User: The target is uracil-DNA glycosylase from Pseudomonadota.

Target sequence: MQKLQALYKLPNDWEKEINSSELKACLNTTINYLCSRIEKNISIYPPIQNIYSAFNLCSFTNTKLVIFGQDPYHQDAEANGLAFAVNKGNKIPPSLKNIYKEIKNDIGFVINDSGNLDEWAKQGVLLLNTSLTVEDSKPGSHSKIGWDNLINLVICKLNKKGNVVFLLWGEKAISKRKLIDENRNYVLTAPHPSPLSSYRGFFGCSHFSKANKMLLKNNNQGISW

Starting minibinder: MDIEKYTADEIELIFDYLMLKKMDEEDYEKIIKELQEFVEEFIDMYKNKKSKEDLEEKLEELLKKFKKNNPKYTEKVRKAAKELINEIFE

Folding the sequences together gives this model.
Amino acid sequence: MQKLQALYKLPNDWEKEINSSELKACLNTTINYLCSRIEKNISIYPPIQNIYSAFNLCSFTNTKLVIFGQDPYHQDAEANGLAFAVNKGNKIPPSLKNIYKEIKNDIGFVINDSGNLDEWAKQGVLLLNTSLTVEDSKPGSHSKIGWDNLINLVICKLNKKGNVVFLLWGEKAISKRKLIDENRNYVLTAPHPSPLSSYRGFFGCSHFSKANKMLLKNNNQGISW
Amino acid sequence: MDIEKYTADEIELIFDYLMLKKMDEEDYEKIIKELQEFVEEFIDMYKNKKSKEDLEEKLEELLKKFKKNNPKYTEKVRKAAKELINEIFE
């Protein structure tokens, strides 16, 4: 379980905001649960080195927009640690296809439809699942093991930073709205982009142009979607 | 407080996954509106703590109605819905 010790330290400047002592207090139960499942030979996604990819590719200082996902893709080789994303060459998952459809409807084009979202993250989009792990073929399996403690702490730190745009898609993400200081930050809500829920109002939400308008009001460069 | 194992969005995501294992996206889009109503009834029953047996009985009722309009897809929907019920009551 030496590999899981890496989970007690966030990458780069996130460690300054949430130090290893805070993170350990936050996640000790969660990491112990993960250890027990691995000892039972249960496959967990994404790979351990990718669990914190969102923080690695989008620093605290650079974060200007947050998109919450729910949990990682639960099939082998799909999840890369960024919400909704897959590596180039993988089939585009249905939720991400619907995100690309709405970007095209909203702003007329999609710059890169490969399924890899690293360029969004590098522009200051924190692509963060509310559960950072999932068991093989068991969607939602880790929704209650304590990942919310980390997510709530991240929101707390971003509240103090301010001028962050939060895109909240679906019931789980929208439940985090009560933790966001809307005097200092911006919130946009919509149904989840998955096939069954997207037709309830994700299509037509125009979040990509709306988020860019909010960023420009704060003298931030908008996101190239 | 009663804490549900699955939210409505999670149930929909699981059903999307189960259906897309059985058919392509183009075919799924043809039936998705009717399946929205179908899944909404399961979500309502789940949130109202109806039994697994109640959902299985409701499934067969809904499938009779679904078969009338979509006979080609009925067995795939039956299989996916049974898998969903098993997952949410596991």
């Amino acid at each position: 379980m030496q590999k899981l010790q890496a989970l007690y330290k966030l990458p780069n400047d996130w460690e300054k905001e949430i130090n290893s002592s805070e993170l350990k207090a936050c996640l000790n139960t969660t990491i112990n649960y993960l250890c027990s499942r691995i000892e039972k030979n249960i496959s967990i996604y994404p790979p351990i080195q990718n669990i914190y990819s969102a923080f690695n590719l989008c620093s605290f200082t650079n974060t200007k927009l947050v998109i919450f996902g729910q949990d990682p893709y639960h099939q082998d080789a799909e999840a890369n640690g960024l919400a909704f994303a897959v590596n180039k060459g993988n089939k585009i998952p249905p939720s991400l296809k619907n995100i690309y459809k709405e970007i095209k409807n909203d702003i007329g084009f999609v710059i890169n439809d490969s399924g890899n979202l690293d360029e969004w993250a590098k522009q200051g989009v924190l692509l963060l699942n509310t559960s950072l792990t999932v068991e093989d073929s068991k969607p939602g399996s880790h929704s209650k093991i304590g990942w919310d403690n980390l997510i709530n702490l991240v929101i707390c730190k971003l509240n103090k930073k301010g001028n962050v745009v939060f895109l909240l898609w679906g019931e789980k993400a929208i439940s985090k709205r009560k933790l966001i200081d809307e005097n200092r930050n911006y919130v946009l809500t919509a149904p989840h982009p998955s096939p069954l829920s997207s037709y309830r109002g994700f299509f037509g939400c125009s979040h990509f142009s709306k988020a860019n308008k909010m960023l420009l009001k704060n003298n931030n460069q908008g996101i190239s979607w | 407080m009663d804490i549900e194992k699955y939210t409505a969005d999670e149930i929909e995501l699981i059903f999307d996954y189960l259906m897309l294992k059985k058919m392509d996206e183009e075919d799924y889009e043809k039936i998705i509106k009717e399946l929205q109503e179908f899944v909404e009834e399961f979500i309502d029953m789940y949130k109202n703590k109806k039994s697994k047996e109640d959902l299985e009985e409701k499934l067969e009722e809904l499938l009779k109605k679904f078969k009338k309009n979509n006979p080609k897809y009925t067995e795939k929907v039956r299989k996916a819905a049974k898998e969903l019920i098993n997952e949410i009551f596991e």

Advisor: Every structure and binding effect here is inferred by computation rather than measured.

User: Should I expect the binder mutations L13P and E25D to leave binding intact, or change it?

Advisor: Change it, for the worse, the prediction says. Leu13 rests against the target's Gln70, His192 and Ser194, whereas proline keeps only Gln70 and may distort the first helix. Asp25 adds a salt bridge to target Lys91, but the starting sequence remains the working design.

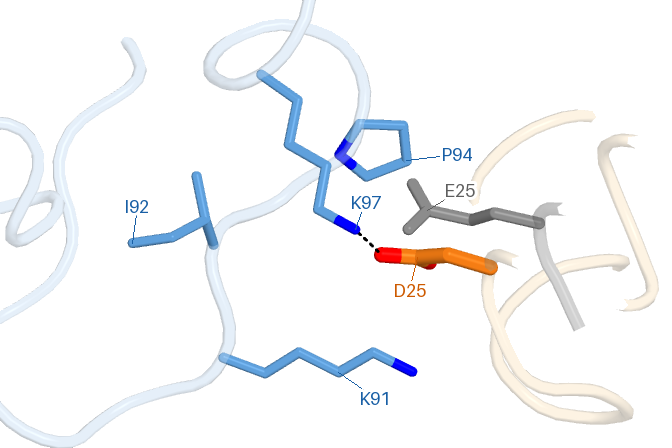
E25D near target Lys91 and Lys97, with the old side chain gray, the new one orange and target residues blue. Throughout, dashed lines are the polar contacts of just the one model drawn; the text counts only contacts that most of the models share.

User: Does E12K with F15D confer improved recognition?

Advisor: No, predicted recognition worsens sharply. Glu12 and Phe15 both lie against target Leu196, and Glu12 pairs with target Arg200. The mutant cannot be placed reliably; plausibly, lysine repels the arginine and aspartate suits the leucine poorly.

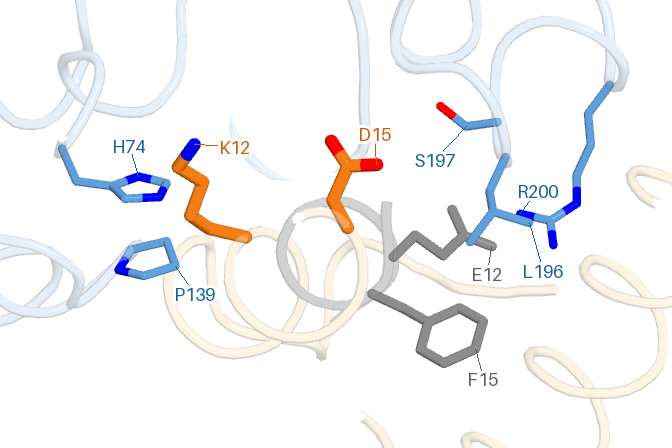
E12K and F15D laid onto the earlier design's pose, near target Leu196 and Arg200.

User: Would L20E, E25A, Y28H and L35D together be considered affinity-maturing?

Advisor: No, they severely erode predicted affinity, leaving no dependable binding arrangement. Leu20, Glu25 and Tyr28 ordinarily meet the target's Pro94, Lys97 and Pro195, respectively. Replacing two leucines with acids may disrupt hydrophobic packing, at the interface or within the binder.

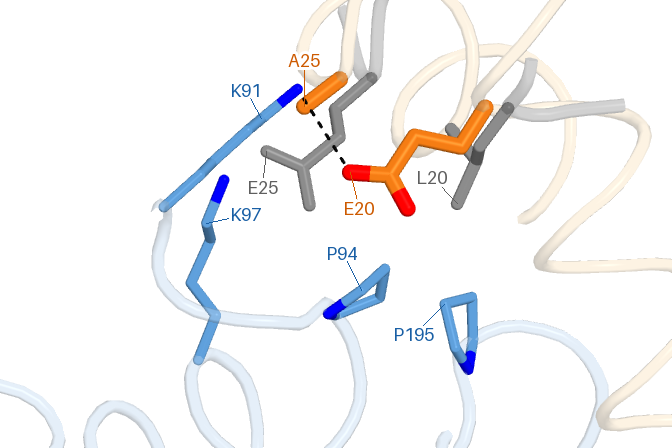
L20E and E25A near target Pro94, Lys97 and Pro195.

User: Is the T7D, E40D mutant worth synthesizing if my goal is tighter binding?

Advisor: Yes, likely: predicted binding improves, and this becomes the working design. Asp40, in the second helix, keeps the salt bridge to target Arg200, while loop residue Asp7 only grazes target Lys172. Binder Lys47 loses its bridge to target Glu171, so the contacts don't explain the gain.

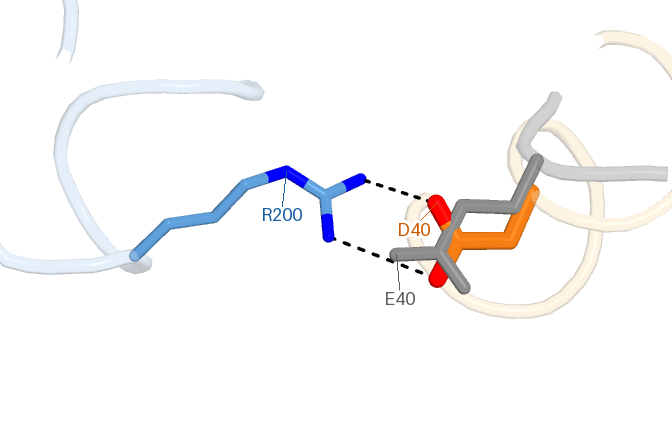
E40D beside target Arg200.

User: With K5L, E12K, F15L and Y17F, is binding tightened or loosened?

Advisor: Greatly loosened, by the look of the model. Lys12 forfeits the salt bridge to target Arg200, Leu15 hardly reaches target Leu196, and Phe17 lacks the hydroxyl that bonds to target Gln75. Both E12K mutants fare badly, consistent with charge repulsion, though neither isolates it.

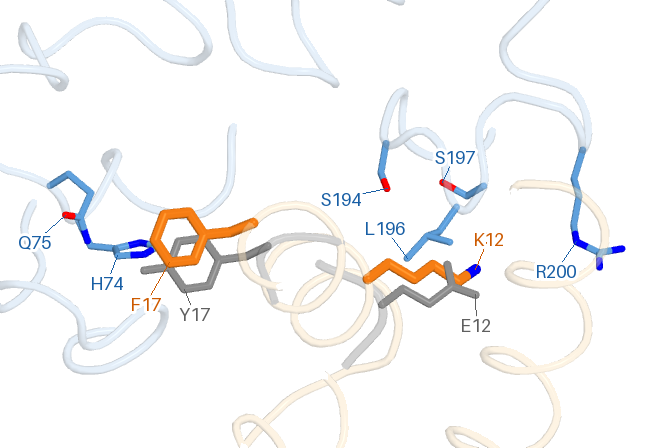
Y17F and E12K near target His74, Gln75, Leu196 and Arg200.

User: Should I expect D9E and E10D to preserve binding, or change it?

Advisor: Change it, for the better, in the model. The longer Glu9 hydrogen-bonds to the backbone of target Lys172 as well as Glu171. Position 10, previously scarcely engaged, now bonds to target Gln70 and pairs with Lys172, whose charge also attracts binder Asp7. These acids seem to fit this polar patch better, and both mutations carry forward.

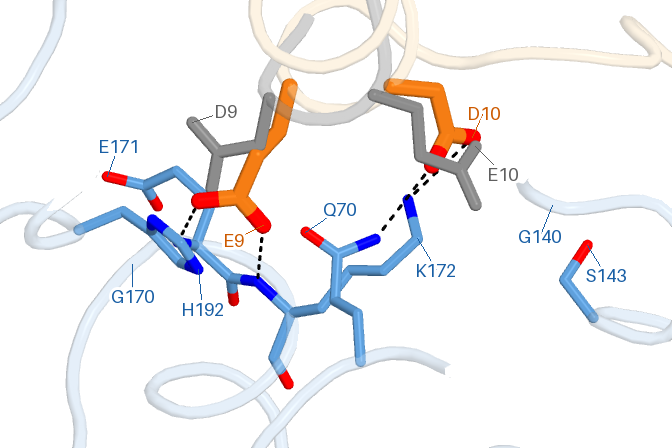
D9E and E10D near target Gln70, Glu171 and Lys172.

User: Does D16I with Y17H improve recognition of the target?

Advisor: No, computed recognition is far worse. Asp16 hydrogen-bonds to the target's Ser194 and Leu196 backbone, which isoleucine's side chain cannot do. His17 keeps a bond to target His74 but loses Gln75. Either loss could contribute.

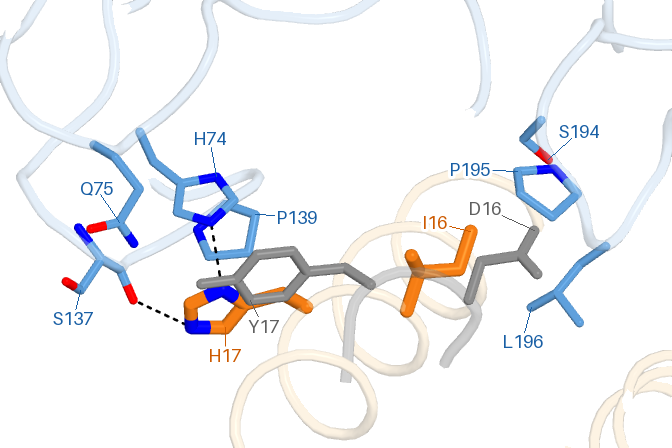
D16I and Y17H near target His74, Gln75, Ser194 and Leu196.

User: Would Y17N, E25D, Y28K and Q36L count as affinity maturation?

Advisor: No, modelled affinity falls steeply. Asn17, Asp25 and Lys28 only brush their target partners, His74, Lys97 and Pro195. Leu36 touches target Leu196 but gives up the hydrogen bond to its backbone. Removing two aromatic rings probably thins the packing.

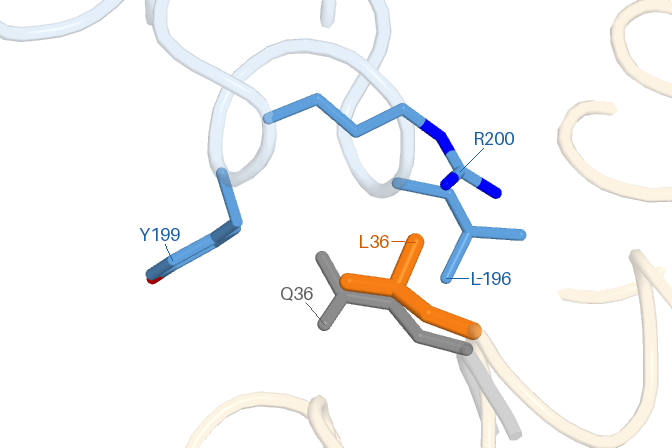
Q36L near target Leu196, Tyr199 and Arg200.

User: Is a mutant with E4D, D7E, Y17F and I32Q worth making for tighter binding?

Advisor: No, it is expected to bind much worse. Asp4 retains a backbone bond to target Lys144, but Glu7 drops the bridge to target Lys172, and Phe17 loses its hydrogen bonds. Polar Gln32 leaves the target's Pro195 and Leu196, a surface that presumably prefers isoleucine.

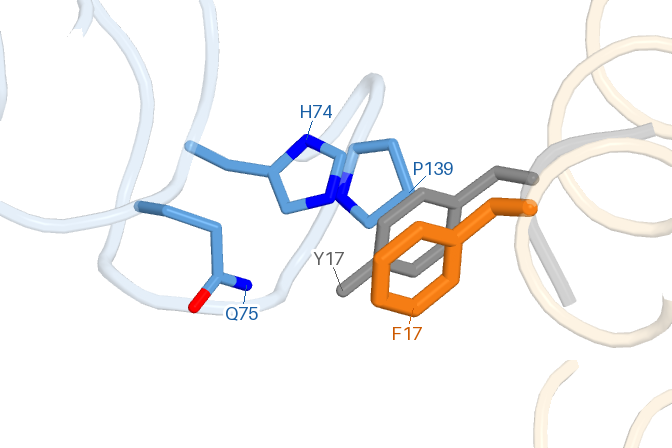
Y17F near target His74, Gln75 and Pro139.

User: With I32F and E90W, does binding tighten or loosen?

Advisor: It loosens greatly in the prediction. Phe32 keeps isoleucine's partners, yet binder Phe15 and Val39 come away from target Leu196, suggesting crowding. At the binder's end, Trp90 abandons the salt bridge to target Lys138. The two effects cannot be separated.

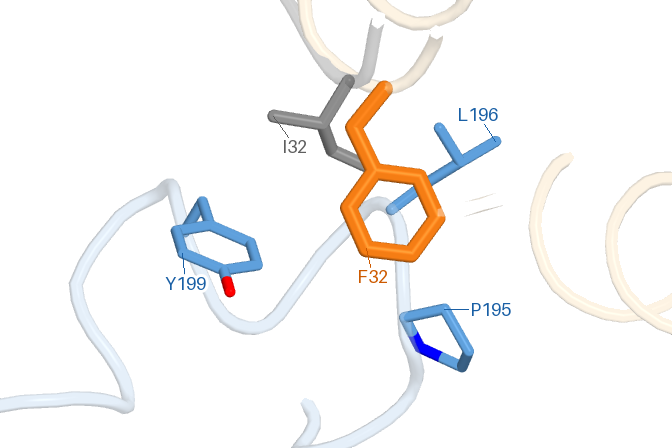
I32F near target Pro195, Leu196 and Tyr199.

User: Should I expect E25D and D40K to leave binding intact, or alter it?

Advisor: Alter it, for the worse, as modelled. Asp25 again adds a bridge to target Lys91, but Lys40 loses target Arg200 and finds no stable partner. Reversing the charge opposite that arginine is a plausible cause.

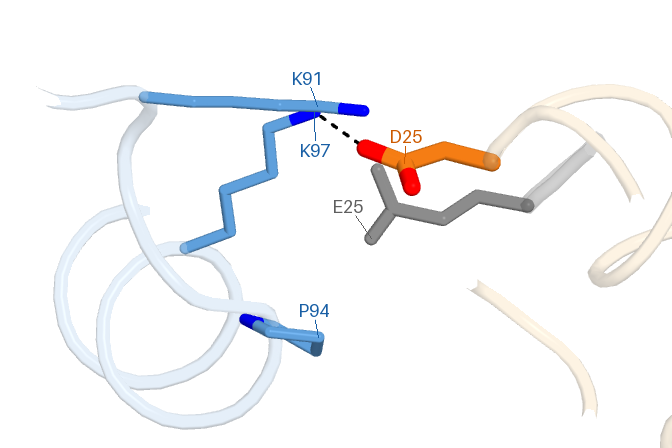
E25D near target Lys91, Pro94 and Lys97.

User: Do D16E, M19F, E37D and E87Q confer improved recognition?

Advisor: Yes, predicted recognition improves, and all four enter the working design. Glu16 still bonds to target Ser194, and its extra length reaches the target's Pro94 and both the side chain and backbone of Ser95. Gln87, in the fourth helix, settles against target Lys138 and bonds to the Pro139 backbone. Phe19 and Asp37 make no lasting target contact, so the other two are likelier contributors, though none is tested alone.

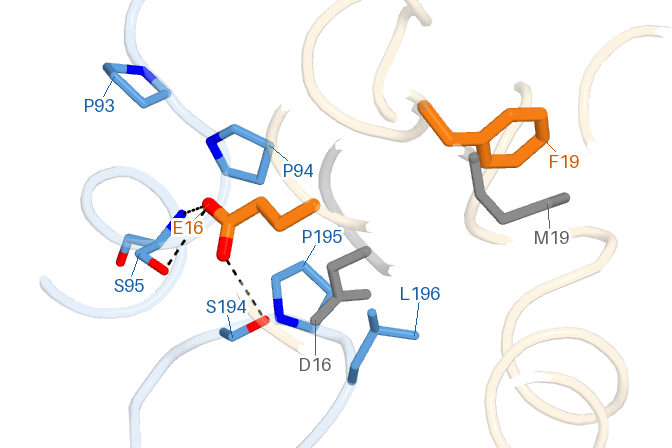
D16E and M19F near target Pro94, Ser95 and Ser194.

User: Would L20V with E25V be an affinity-maturing change?

Advisor: No, it erodes computed affinity. The shorter Val20 trades target Leu196 for Pro94. Val25 touches target Lys97 but cannot replace Glu25's salt bridge, now made to Lys101; this basic patch may prefer an acid.

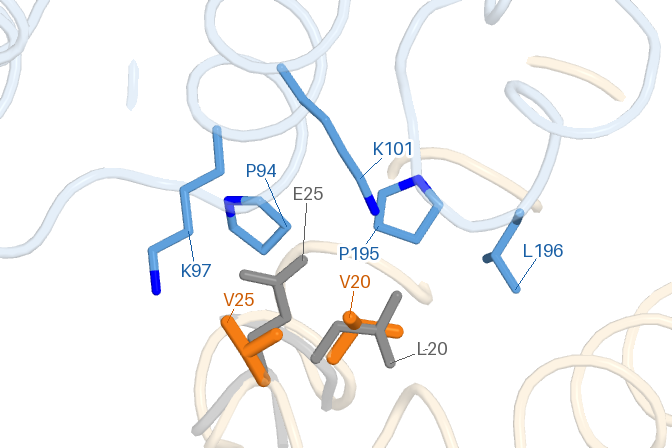
L20V and E25V near target Pro94, Lys97, Lys101 and Leu196.

User: Is E9K with E25D worth synthesizing for a tighter binder?

Advisor: No, it is predicted to bind far worse. Lys9 loses Glu9's hydrogen bonds to the target's Gln70 and the backbone of Glu171 and Lys172, probably because its amine cannot accept them as a carboxylate does. Asp25 exchanges target Lys101 for Lys91 and Lys97.

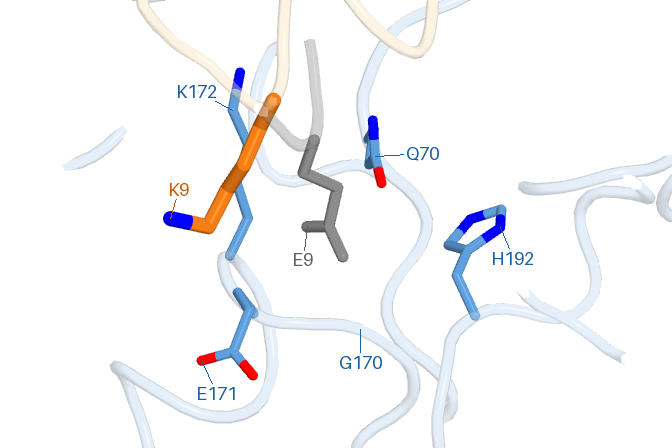
E9K near target Gln70, Glu171 and Lys172.

User: With E9F and E25F, is binding tightened or loosened?

Advisor: Loosened greatly, going by the model. Phe9 sacrifices those same hydrogen bonds, and Phe25 leaves target Lys101 for Pro94. The binder shifts, and its Glu12 parts from target Arg200, suggesting that the replaced acids help hold it in position.

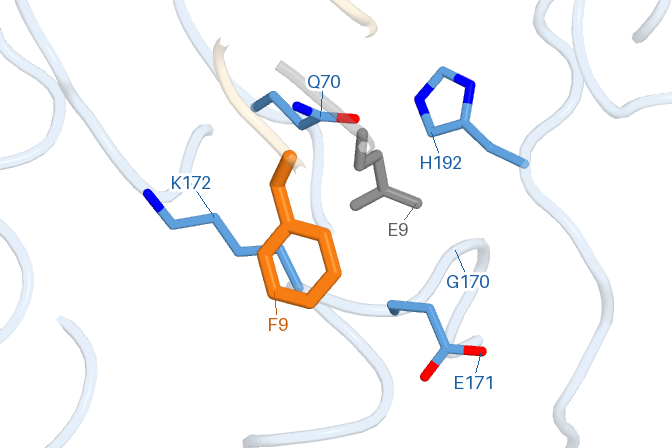
E9F near target Gln70, Gly170, Glu171 and Lys172.

User: Should I expect K5D and Q36M to leave binding intact, or change it?

Advisor: Leave it about the same, by prediction, so neither is kept. Met36 loses the bond to the target's Pro195 backbone but lies against Leu196 and Arg200, while Asp5's backbone bonds to target Lys144. Gains and losses may cancel.

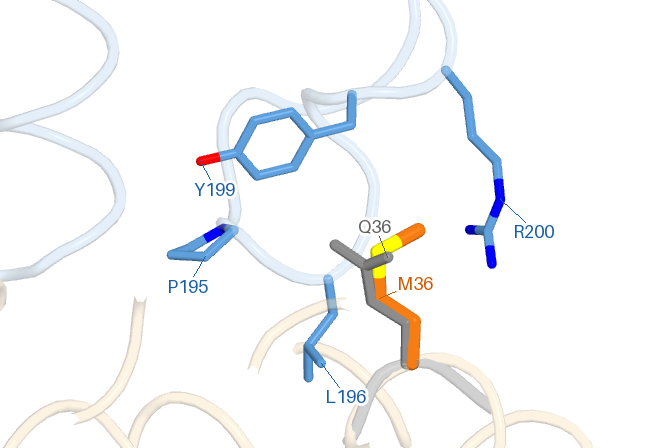
Q36M near target Pro195, Leu196, Tyr199 and Arg200.

User: Does D7Q with Y17M confer better recognition?

Advisor: Yes, modelled recognition improves, and both are kept. Met17 covers the same target residues as tyrosine: Tyr73, His74 and Pro139. Gln7 gives up the bridge to target Lys172, binder Lys21 gains a bond to target Gln75, and binder Asp10 replaces Glu9 at target Gln70. Flexible methionine may let its neighbors settle, but the contacts offer no clear explanation.

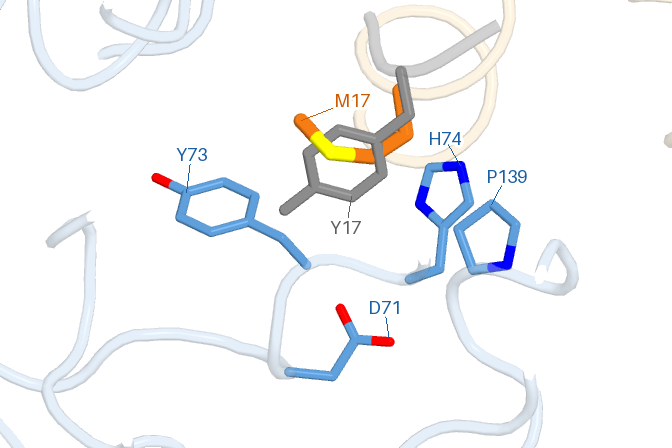
Y17M near target Tyr73, His74 and Pro139.

User: Which design is best overall?

Advisor: That mutant, which is predicted to bind far better than the starting design. It carries T7Q, D9E, E10D, D16E, Y17M, M19F, E37D, E40D and E87Q.

Final sequence: MDIEKYQAEDIELIFEMLFLKKMDEEDYEKIIKELQDFVDEFIDMYKNKKSKEDLEEKLEELLKKFKKNNPKYTEKVRKAAKELINQIFE

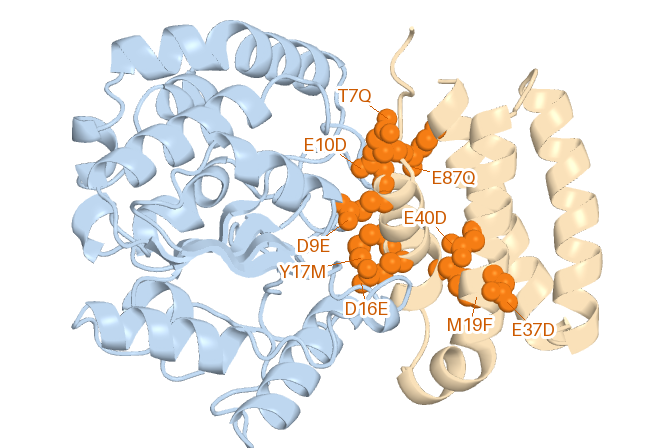
The final complex, with the target pale blue, the binder pale orange and side chains that differ from the start as orange spheres.

User: What does this target want from a binder?

Advisor: The predictions favor a first helix with well-placed acids: Glu9 for the target's Glu171 and Lys172 backbone, Asp10 for its Gln70, Glu12 for its Arg200, and Glu16 spanning its Ser95 and Ser194. Farther out, binder Glu25 pairs with target Lys97 and Lys101, Asp40 with target Arg200, and Glu90 with target Lys138, which binder Gln87 also touches.

They also favor nonpolar cover. Binder Leu20, Tyr28, Ile32, Leu35 and Val39 surround the target's Pro195 and Leu196, while Leu13 meets target Gln70 and His192, and Met17 meets target Tyr73, His74 and Pro139. Position 17 need not be aromatic, and position 36 appears to tolerate methionine.

The predictions disfavor mutants with lysine at binder positions 9, 12 or 40, hydrophobic replacements for the acids at 9, 16, 25 or 90, proline at 13, charges in the nonpolar cover, or a bulkier residue at 32. Extra salt bridges are no guarantee, since every mutant carrying Asp25 fares worse. Because the mutations all come in groups, each single-position preference remains an inference.